An exposed β-strand presents a binder with two chemical tasks at once. Its backbone offers hydrogen bonds only to a partner lying in the proper register, while the surrounding side chains, here a mixture of acidic, basic and aromatic groups, must all be accommodated. The target was an Ivy family c-type lysozyme inhibitor from an unclassified Bradyrhizobium, and its partner was a 65-residue minibinder.

Target sequence: MQWQFRLGLVVMYVACSPAIAAEPYLSNMIKKPAYAQTLKSLLDHAGNLPSWTQEVLKPKGARVESTAIHAAINGTVYDVFFSCEPHNCNAAALVVMFAPNGTQAWGALLKEGTISYLGTPSDAQQAVLKKELGPKL

Starting binder: GKDRYRLIGIVPFEDDDDDEEGVEVYFYRIDERGNRRFFRMRFDYDDDEDAEEILEAALDFISLI

This is the structural model for those sequences.
Amino acid sequence: MQWQFRLGLVVMYVACSPAIAAEPYLSNMIKKPAYAQTLKSLLDHAGNLPSWTQEVLKPKGARVESTAIHAAINGTVYDVFFSCEPHNCNAAALVVMFAPNGTQAWGALLKEGTISYLGTPSDAQQAVLKKELGPKL
Amino acid sequence: GKDRYRLIGIVPFEDDDDDEEGVEVYFYRIDERGNRRFFRMRFDYDDDEDAEEILEAALDFISLI
Repeated sequence: MQWQFRLGLVVMYVACSPAIAAEPYLSNMIKKPAYAQTLKSLLDHAGNLPSWTQEVLKPKGARVESTAIHAAINGTVYDVFFSCEPHNCNAAALVVMFAPNGTQAWGALLKEGTISYLGTPSDAQQAVLKKELGPKL
Repeated sequence: GKDRYRLIGIVPFEDDDDDEEGVEVYFYRIDERGNRRFFRMRFDYDDDEDAEEILEAALDFISLI
């Protein structure tokens, strides 16, 4: 399923084939109102979040972001997205998990060596969130 | 680790709606299962920066992640 990329200098780009499941970035998903509203609600209810996390709510926000992964829990497939603060990804990261169609969200925040959970994820959801929260960069 | 990160490309953007411009940096890493995981980072120009300074900052960012 992986596509070969040709890396080059300034003039060379490799496009993924649309026939392979090109996974969206979170910034693409939040152009959909359900995902945007659900994510905003998740972050608003968390309170006292680091200011950089406000960039995650913006489709064009300044943050590092990954493509989606999929996690199956009890027969339901969740979409999971990693984001982090530029230049500080080992210490400042946020993972967001969505239920199908963006109807609900959960999260895990890494801040100053501490992990906190958002949205009251189940034990199984926490395990997925924590796995994705570790340094990816 | 860090040795598995690879630059895919750097794409300039200009967004007339928000009066923003800059570059997006796309890269990937190989996870522990051997699969590629794709990432991107947007670097906006501010009033004090030009395209060359942003490009250098983006390349420095990749080298430090």

All structures and binding changes described here were computational predictions, not experimental observations. Each design was made by mutating the current lead, the best binder so far. At the start, the binder's third strand paired with target E65 and T67, and its helix rested near target H87.

Swapped into the starting binder, F61T left predicted binding about the same. In the binder's helix, F61 had lain against target V64, P86 and H87, whereas threonine only grazed H87, and the binder shifted. The large ring appeared dispensable, but the starting sequence remained the current lead.

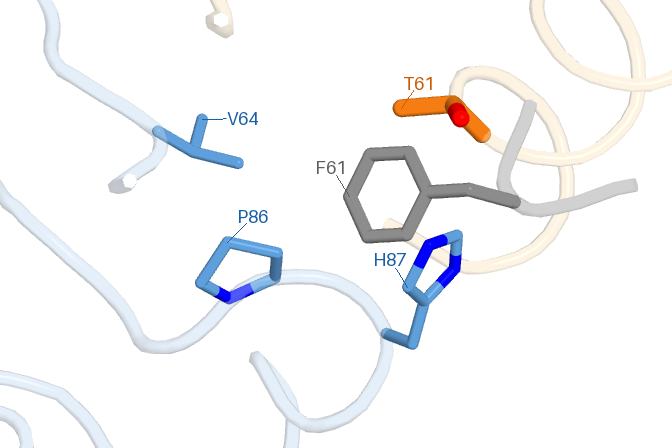
F61T is shown with the old side chain gray, the new one orange, and target V64, P86 and H87 blue. These views use one predicted model apiece and draw its polar contacts as dashes; the text goes by what most predictions agree on, which may be fewer bonds.

Applied to the current lead, R42I favored binding in the model. On the third strand, arginine had touched only target K60, another positive residue. As the binder resettled, isoleucine contacted target K60, G61 and R63 and made a backbone hydrogen bond with R63, while K60 exchanged its salt bridges to binder D15 and D18 for one to E24. A neutral, β-branched residue plausibly helped extend the strand pairing past this basic patch. R42I was carried forward.

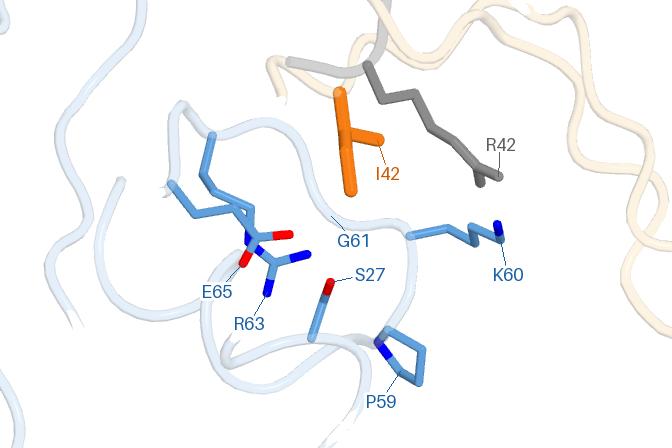
R42I is shown beside target K60, G61 and R63.

For F13R, R29K, A57V and F61S together, the prediction was no real difference. Binder R13 brought a like charge near target K60, and K29 preserved a hydrogen bond to the backbone of target K136. In the helix, V57 touched target H87, and S61 hydrogen-bonded to it in place of the ring's broader contacts. Gains and losses may have cancelled; none of these mutations was kept.

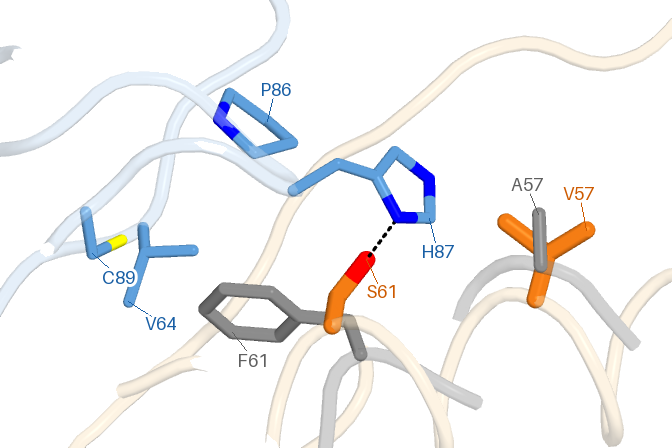
F61S and A57V are shown near target V64, P86 and H87.

Following R36V and I42Y, predicted binding was reduced. Binder position 36 had no lasting contact in either form. Tyrosine at 42 still touched target K60 but gave up G61 and R63, including the backbone hydrogen bond, which suggested that a bulky ring fitted the strand pairing poorly.

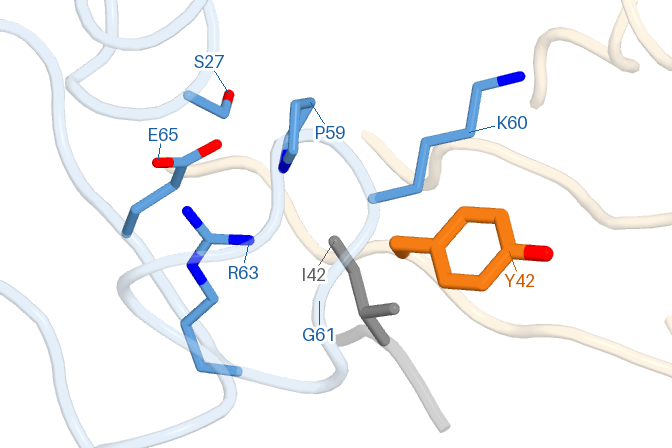
I42Y is shown with target K60, G61 and R63.

In terms of computed binding, the R40E and F61V variant was severely impaired. Binder R40 had formed a salt bridge with target E65 and hydrogen bonds with target S27 and N28. The variant could not be placed reliably, so repulsion between the new glutamate and E65 remained only a likely explanation.

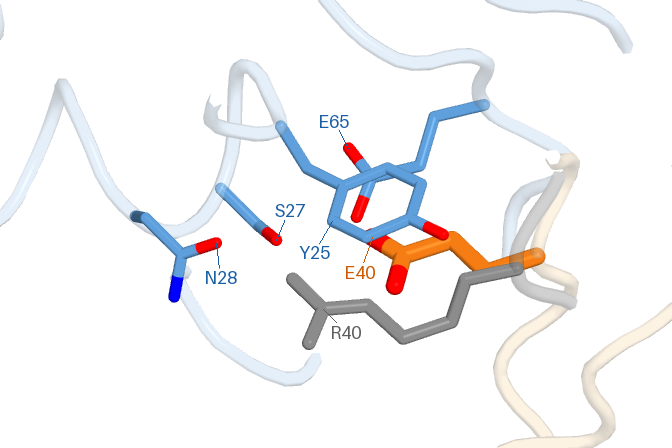
R40E is laid onto the earlier design's pose, beside target Y25, S27, N28 and E65.

Introduced into the current lead, I8T and G9F did not appreciably alter predicted binding. Neither first-strand position engaged the target steadily before or after, although binder R37 lost a hydrogen bond to the backbone of target T67. The current lead stood.

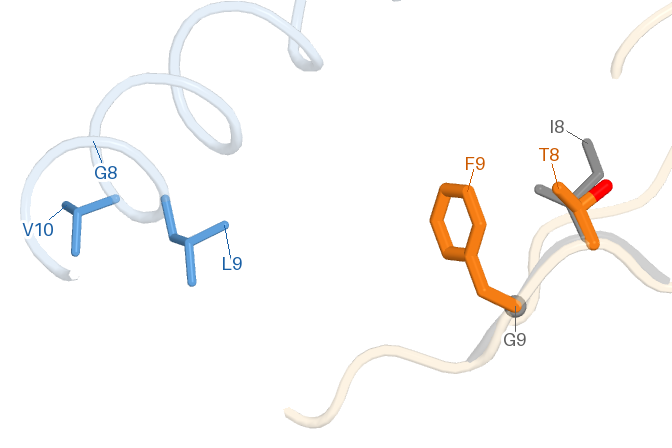
I8T and G9F are shown with target G8, L9 and V10.

Applied together, Y5F and R40G disfavored binding in the model. Binder position 5 made no steady contact with either ring. Glycine at 40 retained the backbone hydrogen bond to target E65 but lost the salt bridge and the contacts with target Y25, S27 and N28. Backbone pairing alone seemed a poor substitute, and glycine's flexibility may have added to the cost.

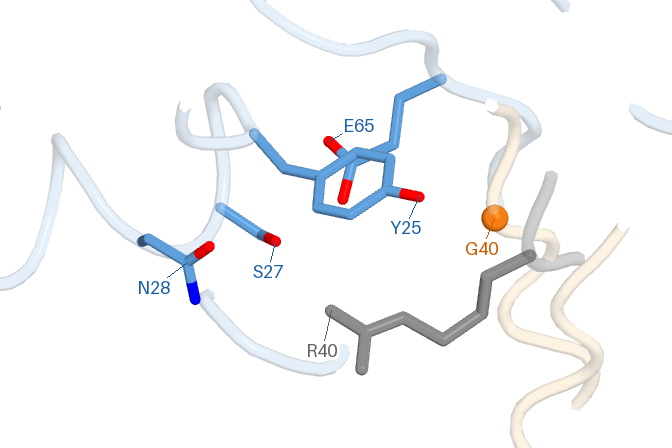
R40G is shown among target Y25, S27, N28 and E65.

For R29Q with R40Y, the computed verdict was much worse. The mutations replaced one arginine that bonded to the backbone of target K136 and another that bridged to target E65. No dependable arrangement of the complex emerged, so contacts could not show which change was responsible.

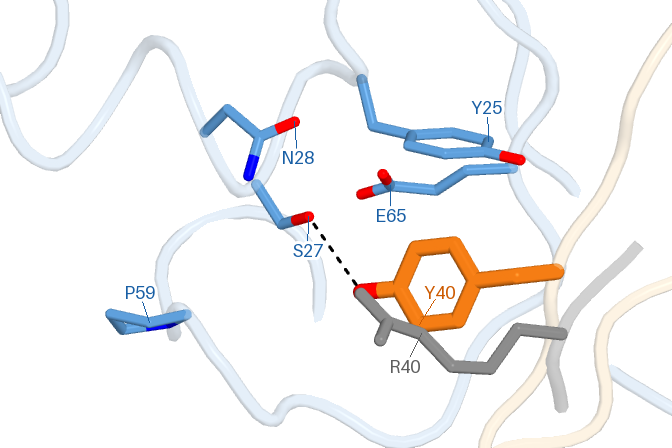
R40Y is shown near target Y25, S27, P59 and E65.

Following R40L, M41A, F61V and L64N, predicted binding was enhanced. Leucine at 40 gave up arginine's polar side-chain contacts but rested against target Y25 and E65 and kept the backbone bond. Binder A41 only brushed target R63 and V64, V61 retained contact with target H87, and N64 just reached it. The binder shifted, bringing its I65 against target C89. Nonpolar packing could apparently replace the salt bridge, although no single mutation could be credited. All four were carried forward.

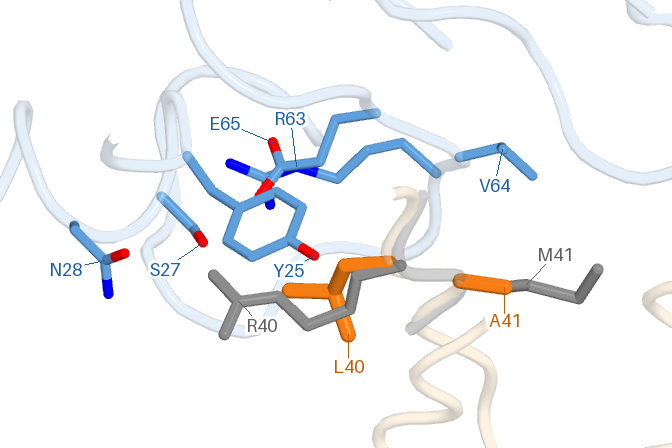
R40L and M41A are shown with target Y25, R63, V64 and E65.

As modelled, binding of the L40D and I65H variant was greatly impaired. Aspartate kept the backbone pairing but set a negative charge beside target E65. At the binder's C-terminus, histidine lost isoleucine's contacts with target V64, C89 and L137, including a backbone hydrogen bond to C89. Either change could have been costly.

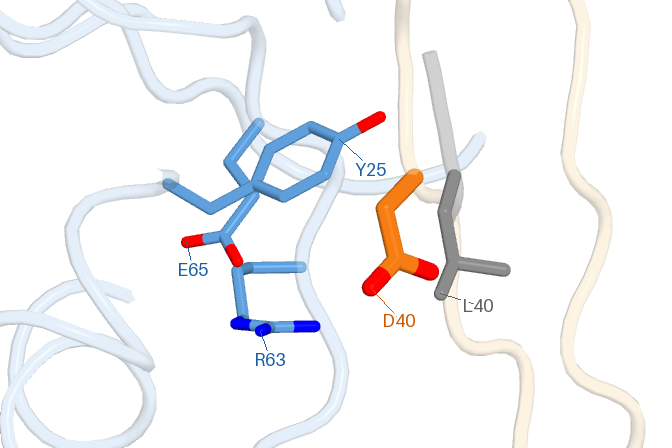
L40D is shown near target Y25, R63 and E65, with the old binder laid onto the new pose.

Swapped into the current lead, D15Y and D50T boosted predicted binding. Binder D15, in a loop, no longer had a steady partner, whereas tyrosine lay against target K60 and hydrogen-bonded to its backbone. Position 50 made no lasting contact. A ring against lysine's hydrocarbon stem offered one possible explanation, but the mutations were not separated, and both were kept.

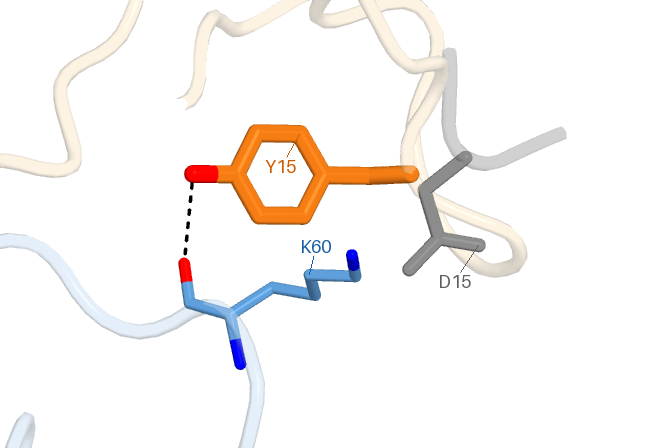
D15Y is shown beside target K60, with the old binder laid onto the new pose.

Applied to this new lead, F38E and F39M were neutral for predicted binding. Binder position 38 paired with target T67 through its backbone, which glutamate could do as well as phenylalanine. Methionine at 39 kept the contacts with target Y25 and S66 but lost K136. The pair was not adopted.

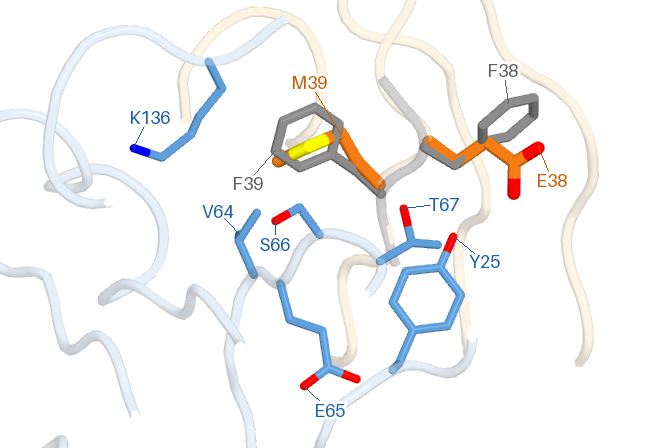
F39M and F38E are shown with target Y25, S66, T67 and K136.

For F39M with Y45I, the prediction was better binding. Methionine again released target K136, but this time it reached target L137 as the binder shifted. Loop position 45 had no steady contact before or after. Since F39M had brought no gain alongside F38E, the benefit may have depended on the shift or on an indirect effect of Y45I. This design became the current lead.

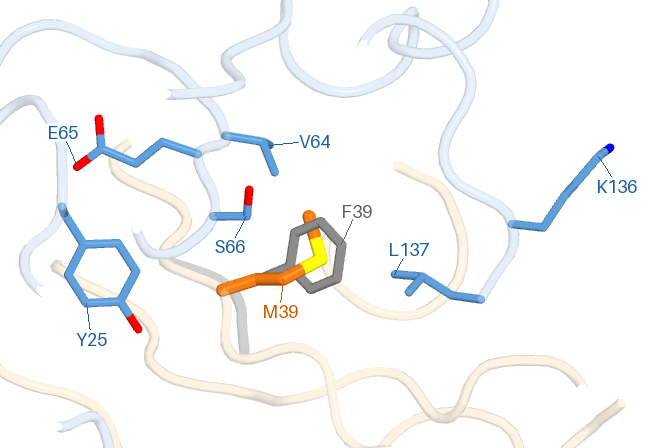
F39M is shown near target S66, K136 and L137.

Following R37V and M39F, computed binding was reduced. Binder R37 had hydrogen-bonded to target S66, touched L137 and formed a salt bridge with E132; the short valine merely skimmed target S66 and K136. Phenylalanine at 39 retained methionine's contacts, making the missing arginine the likelier cause.

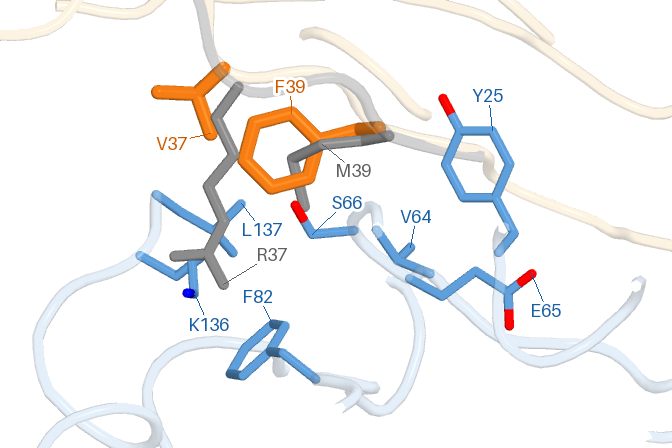
M39F and R37V are shown with target S66, K136 and L137.

In predicted binding, the Y15A and L40M variant was essentially unchanged. Methionine preserved the contact with target Y25 and the backbone bond to E65. Alanine lost both interactions with target K60, which instead met binder D19. The tyrosine thus seemed replaceable, at least in this setting. The current lead was retained.

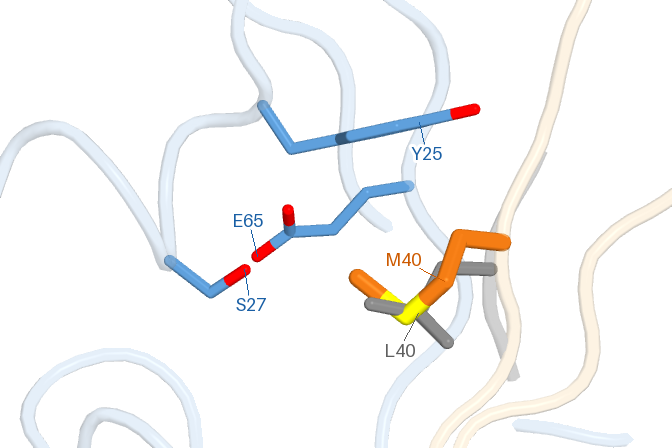
L40M is shown beside target Y25, S27 and E65.

Placed in the current lead, M39F and L40E sharply impaired predicted binding. Phenylalanine added contacts with target F82 and K136, but glutamate put its charge close to target E65, and the binder's tail lost hydrogen bonds to target H87 and N88. As with the earlier acids at position 40, repulsion was the probable reason.

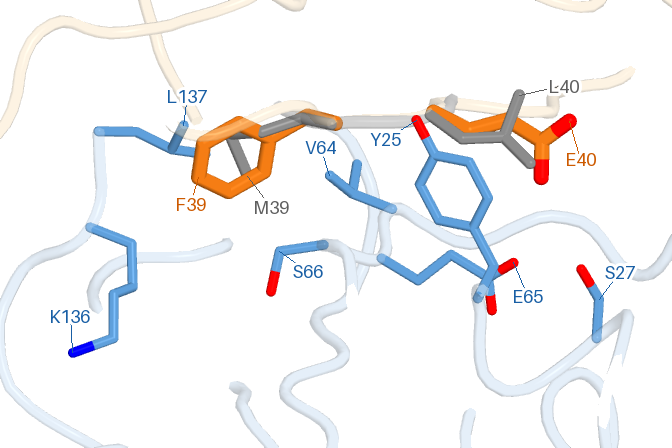
M39F and L40E are shown with target Y25, E65, S66 and K136.

Applied to the current lead, L40I and N64D were binding-neutral in the model. Isoleucine reproduced leucine's contacts with target Y25 and E65, and aspartate at 64 maintained the backbone hydrogen bond to target H87. With the same interactions apparently available to either pair of residues, neither mutation was carried forward.

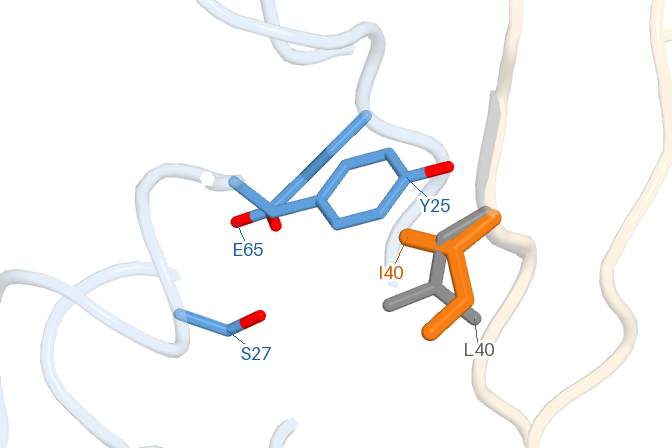
L40I is shown next to target Y25, S27 and E65.

The best design overall was therefore the one produced by F39M and Y45I, which also carried D15Y, R40L, M41A, R42I, D50T, F61V and L64N. It was predicted to bind far better than the starting binder, and its interface was modelled with confidence.

Final binder: GKDRYRLIGIVPFEYDDDDEEGVEVYFYRIDERGNRRFMLAIFDIDDDETAEEILEAALDVISNI

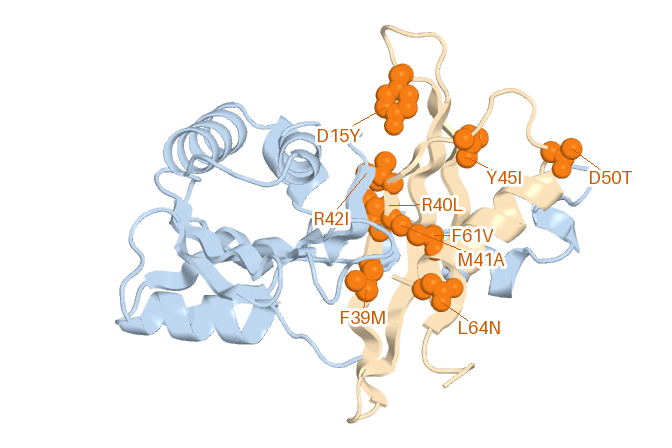
The final complex is shown with the target pale blue, the binder pale orange, and side chains that differ from the start as orange spheres.

Taken together, the predictions favored a binder whose third strand paired with the target backbone, joining binder positions 38, 40 and 42 to target T67, E65 and R63. Isoleucine at 42, the only improvement traced to a single mutation, suited the basic patch better than arginine and apparently better than tyrosine. Position 40 did best with leucine, isoleucine or methionine against target Y25. Every design with an acid there fared far worse, and those with glycine or tyrosine also lost ground, though each carried a second mutation.

Around this core, the predictions favored keeping arginine at binder position 37, within reach of target S66 and E132, and more tentatively methionine at 39. Isoleucine at binder position 65 held the tail against the target's H87 to C89 loop, while histidine made no steady contact. Binder F13, Y15 and E24 surrounded target K60 with aromatic rings and an opposite charge, although Y15 seemed optional, as did a large side chain at 61. The clearest things to avoid were a negative charge beside target E65 and any change that shortened the backbone pairing.